# Side-chain changes in a minibinder against a Trm112p-like protein

The target is a Trm112p-like protein from Verrucomicrobiota.

Target sequence: MDLHWINDFLPTFRCPHTHQPLRWAEAEDLQRHGRAADEQALVNQDGSRFYPIDNGIPVLLPQES

Starting binder sequence: QVELNRLLAELERGIRATARVPDAEFQKKLRPVRRFLRFAKRFRDENLPTMSPAKLASFILITRLIIAFHQRELARAKRRLGLPQ

Predicted complex (target, then binder):
């Protein structure tokens, strides 16, 4: 899946919870959130919030449940 | 679905309406917007029948953010060119 467009707009995105910039999750972030080491995902700047990429789309909306 | 189709059509019209803006910085910013539109149309065509509500809502949100980005960059370009907003 072509994720190039995410890099184009990464500086524009903000974490919906903390308003921090988003970045690509690194191995430490993936481990912290119990994810596979090869997963592509976004996190806020300090890595406290995790946003999976589902088939090329970052799932940015918070779930109320 | 209906909202996503409406937003993508809006973005495409906006891109076409601003294709000739004679501002180099704006044209640099327009390239990633065009790239997103190509991705978004392909993604919609391939995934819309099976797209979960959460994924669809995220896609709609992202599309709105990119429309806002395009409008913000156009406003900056108009200021550089001395044009009315």
């Amino acid at each position: 899946m072509d994720l190039h467009w995410i890099n184009d707009f990464l500086p524009t995105f903000r974490c919906p919870h903390t308003h921090q910039p988003l970045r690509w999750a690194e191995a430490e972030d993936l481990q912290r959130h119990g994810r596979a080491a090869d997963e592509q995902a976004l996190v806020n700047q300090d890595g406290s919030r995790f946003y999976p990429i589902d088939n090329g789309i970052p799932v940015l909306l918070p779930q109320e449940s | 679905q209906v909202e996503l189709n409406r937003l993508l059509a809006e973005l495409e019209r906006g891109i076409r309406a601003t294709a000739r803006v004679p501002d180099a910085e704006f044209q640099k910013k327009l390239r990633p917007v065009r790239r997103f539109l190509r991705f978004a149309k392909r993604f919609r065509d391939e995934n819309l029948p099976t797209m979960s509500p959460a994924k669809l809502a995220s896609f709609i949100l992202i599309t709105r953010l990119i429309i806002a980005f395009h409008q913000r960059e156009l406003a900056r370009a108009k200021r550089r060119l001395g044009l009315p907003q």

All structures and binding effects described here are computed predictions, and none is an experimental measurement.

## L61→F

What happens when L61→F puts an aromatic ring on helix 3 of the binder?

The change is predicted to be harmless, with no clear gain. The binder's leucine rests against target L60 and L61, and phenylalanine meets the same pair. This nonpolar patch seems to accept either shape, so the extra bulk adds little. The starting design remains the best design so far.

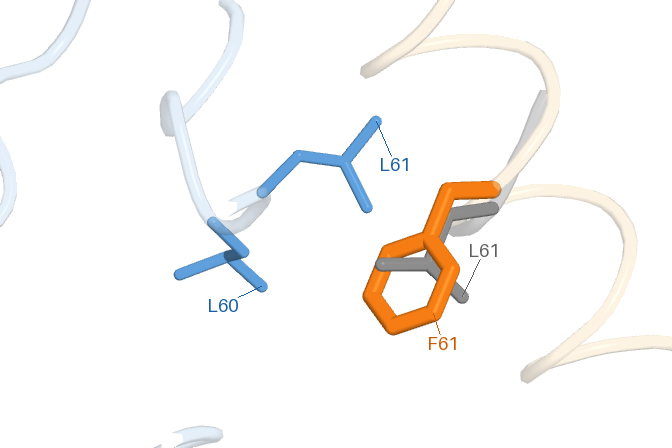
Binder change L61→F, with the old side chain in gray, the new one in orange, and target L60 and L61 in blue. Throughout, dashed lines are the polar contacts of just the one model drawn; some don't hold up in repeat predictions, and the text doesn't count them.

## F36→L and F39→L

How does the binder fare with two leucines in helix 2, through F36→L and F39→L?

Predicted affinity decreases sharply. Both phenylalanines lie against target W5, and F39 also reaches target I57. The variant cannot be placed reliably on the target, so its contacts are unknown. Leucine is hydrophobic but lacks a broad ring, which may matter beside a tryptophan. The loss cannot be divided between the two changes, and neither is kept.

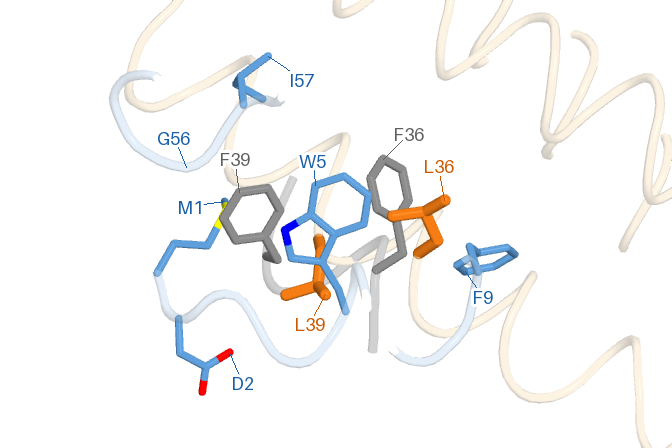
Binder changes F36→L and F39→L, with target residues including W5, F9 and I57.

## F36→I

What does F36→I do on its own, with binder F39 left in place?

It is predicted to diminish binding. The ring that meets target W5 is gone, and again no trustworthy bound arrangement emerges. Isoleucine is smaller and branches close to the backbone, so a likely reading is that this helix 2 site needs a particular shape as well as hydrophobicity. The binder keeps F36.

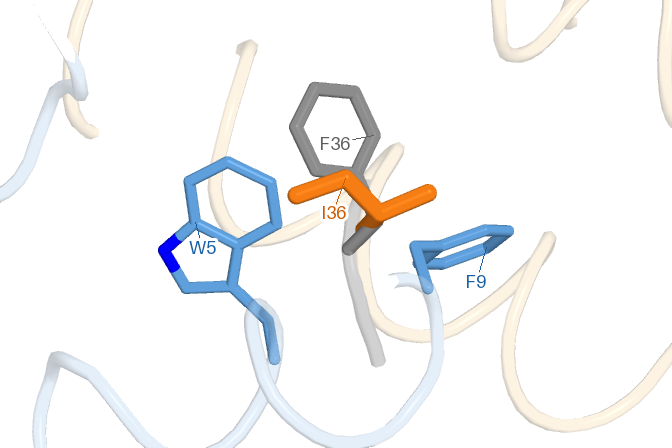
Binder change F36→I beside target W5 and F9.

## P32→K

What follows when P32→K replaces a proline in the binder's helix 2?

The modelled interaction gets stronger. Both residues sit against target D8 and F9, so no new partner explains the gain. Lysine generally suits a helix better than proline, and its positive tip may be comfortable near the acidic D8, although it forms no salt bridge in the model. This variant becomes the best design so far.

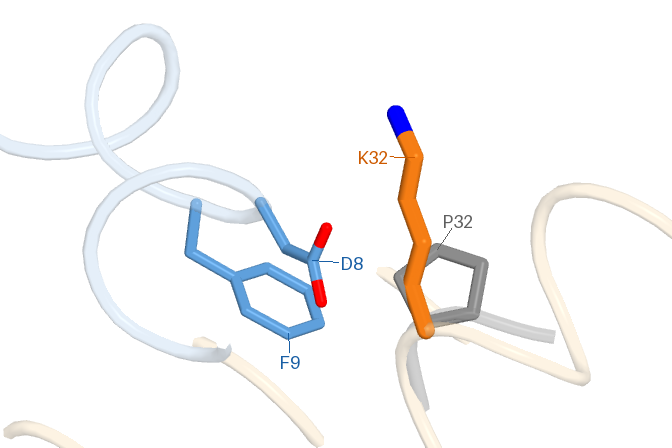
Binder change P32→K beside target D8 and F9.

## Q1→S

Does Q1→S, in the loop at the binder's N terminus, make a difference?

The change is predicted to be helpful. Neither glutamine nor the smaller serine stays in touch with the target, so the contacts do not explain the result. S1 is carried forward along with K32.

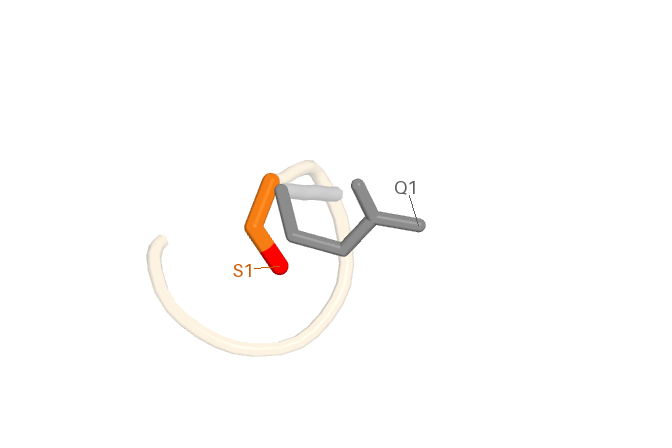
Binder change Q1→S, with no target residue near enough to show.

## I62→R

How does the binder respond to a charged side chain in helix 3, introduced by I62→R?

Predicted affinity decreases. Isoleucine nestles among target W5, F13, P58 and L60, whereas arginine retains only W5 and F13. Other contacts disappear too: binder A54 with target Q63, binder K55 with target I57, and binder S58 with target V59. A long, charged side chain probably fits this nonpolar cluster poorly and disturbs the neighboring part of the helix. I62 stays.

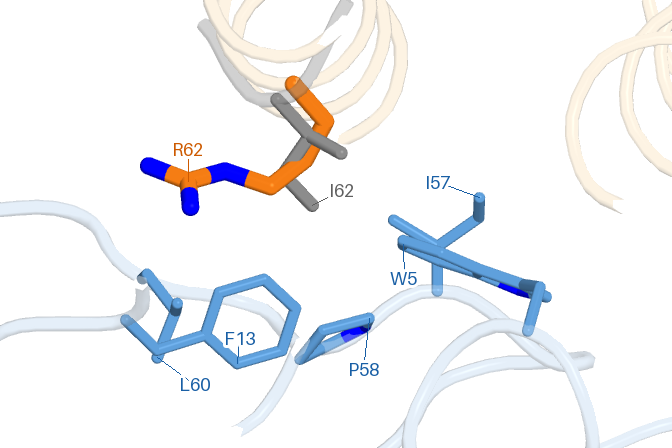
Binder change I62→R among target W5, F13, I57, P58 and L60.

## K32→L

What is the effect of making binder position 32 purely hydrophobic with K32→L?

The modelled interaction gets weaker, and K32 is retained. Leucine touches target D8 and F9 just as lysine does. Since leucine is also a good helix former, helical preference alone seems insufficient to explain lysine's advantage. A side chain with a polar end may better suit a site shared by an acid and an aromatic ring.

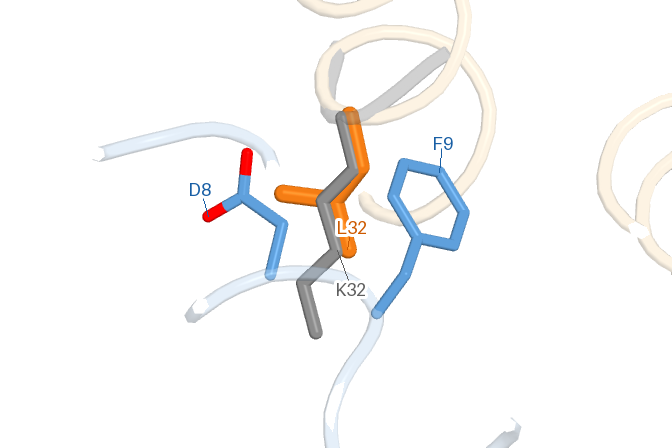
Binder change K32→L next to target D8 and F9.

## R42→H and L61→Y

What comes of pairing R42→H in the binder's helix 2 with L61→Y in helix 3?

Predicted affinity stays about the same. Binder R42 only grazes target D2, and histidine has no lasting contact there. Tyrosine lies against target L60 and L61, as leucine does. This agrees with the earlier tolerance of a ring at binder position 61, although the two changes could offset each other. Neither is carried forward.

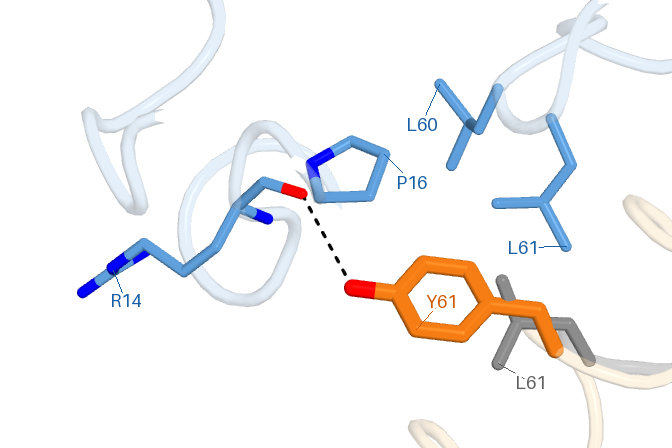
Binder change L61→Y with target R14, P16, L60 and L61.

## I66→V

Does it matter if I66→V trims one carbon from a side chain on the binder's helix 3?

The trim is predicted to be harmless. Valine keeps isoleucine's contact with target F9, and elsewhere binder A54 picks up target P62. A slightly smaller branched hydrophobe apparently serves this aromatic surface equally well. With no clear advantage for valine, I66 stays.

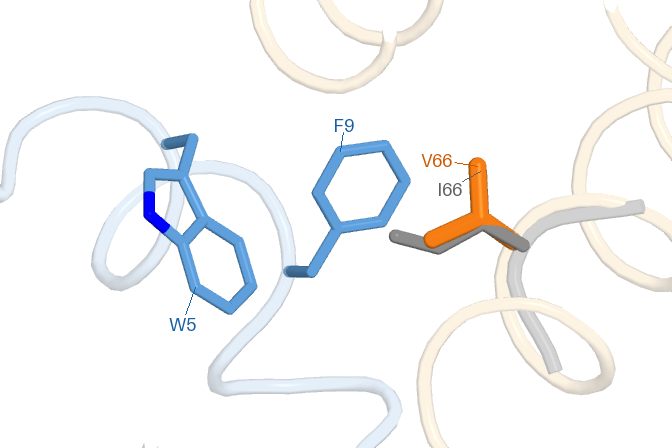
Binder change I66→V near target W5 and F9.

## R64→E

What does the charge reversal R64→E do in the binder's helix 3?

The modelled interaction is essentially unchanged. Neither arginine nor glutamate makes a persistent contact with the target, which is probably why the sign of the charge matters so little here. The best design so far keeps R64.

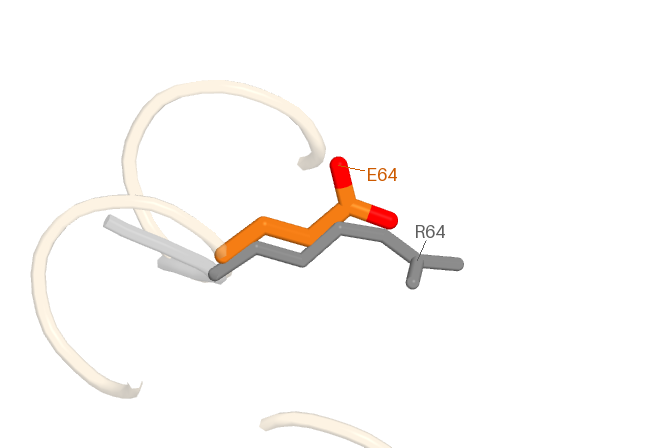
Binder change R64→E, with the target too distant to be drawn.

## K55→Y

How does exchanging a charge for a ring in the binder's helix 3, through K55→Y, turn out?

The exchange is predicted to be harmful. Lysine lies against target D54 and I57 and forms a salt bridge with D54. Tyrosine touches both, adds target N55 and V59, and hydrogen bonds to the backbone of D54 and N55, but it cannot supply the charge pair.

Other contacts shift as well. Binder S58 trades a backbone hydrogen bond with target L61 for one with target P58, and binder A54 and L61 lose touch with target Q63 and L61, respectively. The missing salt bridge or this rearrangement may outweigh tyrosine's wider reach. K55 is kept.

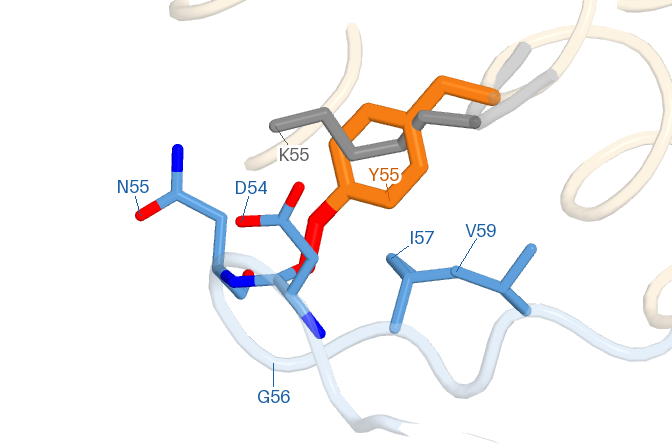
Binder change K55→Y with target D54, N55, G56, I57 and V59.

## N47→Q and L65→I

What do two conservative binder changes, N47→Q in helix 2 and L65→I in helix 3, do together?

The pair is predicted to boost binding. In the design being modified, N47 only brushes target N55, and glutamine does the same. Isoleucine preserves leucine's contact with target F13, while binder A54 gains one with target P62. These small differences do not clearly explain the gain, and neither change can be credited alone. Both enter the best design so far.

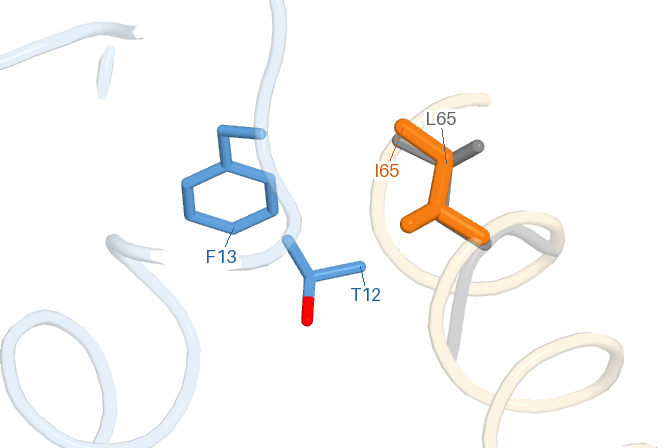
Binder change L65→I beside target T12 and F13.

## F36→Q and L61→R

What happens when F36→Q and L61→R make one position polar on each of the binder's helices 2 and 3?

The modelled interaction gets much weaker. Glutamine still touches target W5 and also reaches F9, but it offers these rings an amide in place of a nonpolar face. Arginine gives up leucine's packing against target L60 and L61 for a hydrogen bond to the L60 backbone. Reduced hydrophobic contact at either site could be responsible, and a new hydrogen bond from binder Q47 to target N55 does not compensate. Both changes are dropped.

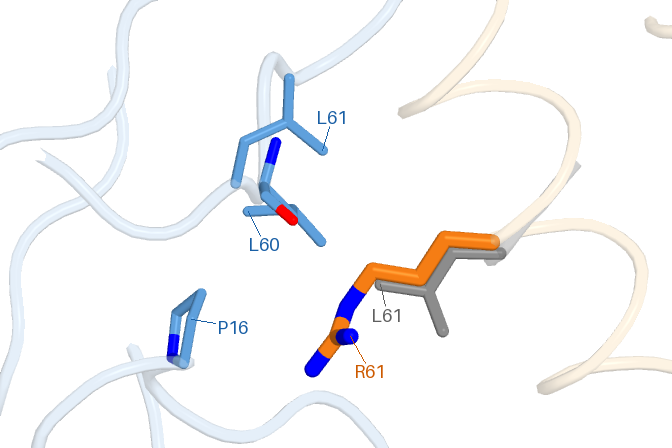
Binder change L61→R with target P16, L60 and L61.

## F43→A

What results from removing a ring from the binder's helix 2 with F43→A?

Predicted affinity increases. Phenylalanine presses against target N55 and I57, while alanine scarcely reaches I57, and binder L61 also loses its contact with target L60. However, binder Q47 now hydrogen bonds to the backbone of target N55. One plausible explanation is that the ring crowds this target loop, and its removal lets the glutamine settle against it. A43 is carried forward.

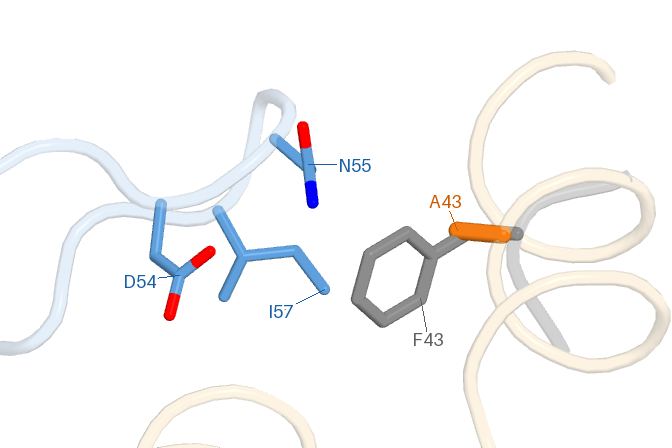
Binder change F43→A near target D54, N55 and I57.

## Q47→T and F69→L

How does the binder do with two smaller residues, from Q47→T in helix 2 and F69→L in helix 3?

This variant is predicted to diminish binding. Threonine makes only glancing contact with target N55 and loses glutamine's hydrogen bond to its backbone. Leucine keeps phenylalanine's contact with target F9 and adds T12, while binder V33 and F36 also gain contact with F9. The lost hydrogen bond is a reasonable suspect, but removing the ring at position 69 may contribute. Q47 and F69 remain.

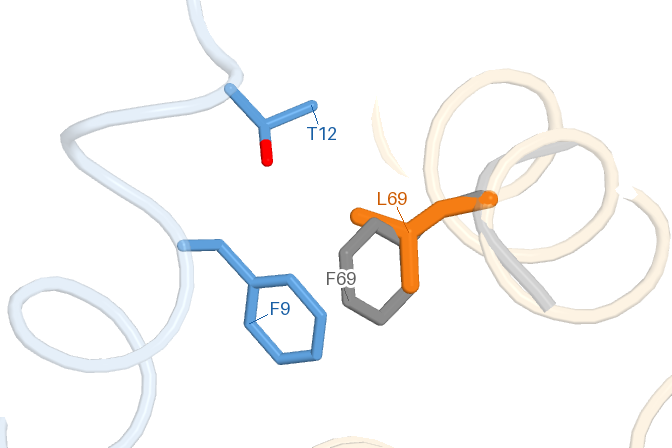
Binder change F69→L beside target F9 and T12.

## F36→R

What if F36→R places a positive charge at this helix 2 position of the binder?

The change is predicted to be very harmful. Arginine touches target W5, as phenylalanine does, and adds F9, while binder I66 loses its contact with W5. Arginine can interact favorably with aromatic rings, but here the cost of partly shielding its charge from water may dominate. Every variant that replaces F36 fares worse, which suggests a need for a large nonpolar ring. F36 is retained.

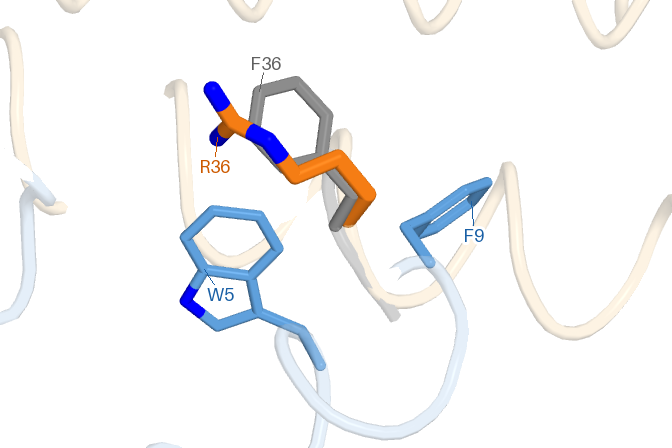
Binder change F36→R next to target W5 and F9.

## K32→Y and P53→T

What is the combined effect of K32→Y in the binder's helix 2 and P53→T in helix 3?

Predicted affinity holds roughly level. Tyrosine meets target D8 and F9 as lysine does, and position 53 has no stable target contact with either residue. Tyrosine shares lysine's combination of a nonpolar body and a polar tip, so a positive charge may be unnecessary at position 32, though the second change could mask a cost. Neither is adopted.

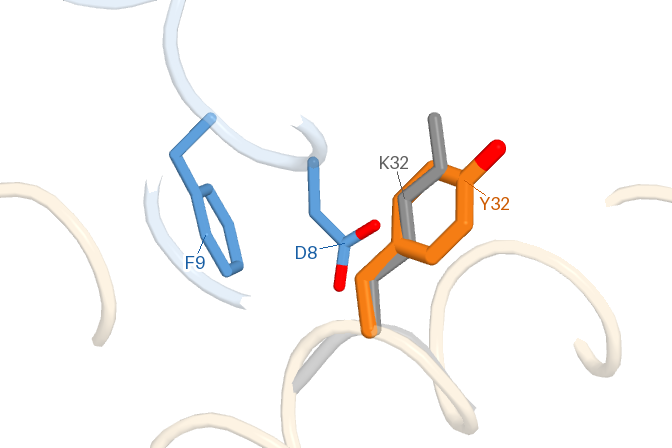
Binder change K32→Y with target D8 and F9.

## The design with Q1→S, P32→K, F43→A, N47→Q and L65→I

The best design overall carries these five changes. Its modelled interaction is much stronger than that of the starting design, and its interface is predicted with confidence.

Final binder sequence: SVELNRLLAELERGIRATARVPDAEFQKKLRKVRRFLRFAKRARDEQLPTMSPAKLASFILITRIIIAFHQRELARAKRRLGLPQ

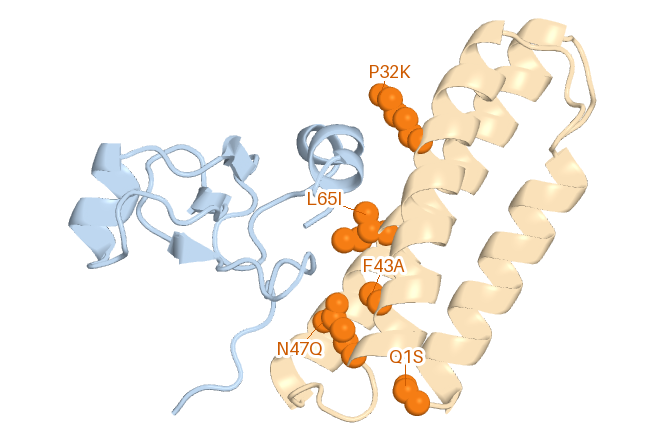
The final complex, with the target in pale blue, the binder in pale orange, and side chains that differ from the start as orange spheres.

## What this target wants from a binder

The predictions favor a hydrophobic face, built from binder helices 2 and 3, that covers target W5, F9 and F13. Phenylalanine at binder position 36, against W5, is the best-supported preference. Binder I62 links target W5 and F13 with P58 and L60, and appears to need nonpolar character. Binder F39, F59, I65, I66 and F69 complete the face. Position 66 also accepts valine, and binder position 61 accepts leucine or an aromatic ring.

Around this core, the models favor well-placed polar groups. Binder K55 forms a salt bridge with target D54, and binder R35 forms one with target D8. Binder Q47 hydrogen bonds to the target backbone at N55, and binder S58 does so at L60 and L61, although the roles of R35 and S58 rest on the modelled structure alone. Binder position 32 does best with a long, polar-tipped side chain, and position 43 does better as alanine than as phenylalanine when Q47 is present.

The predictions argue against replacing binder F36 with aliphatic, polar or charged residues, putting arginine at position 62, or trading the K55 salt bridge for a ring, even when the replacement touches more of the target.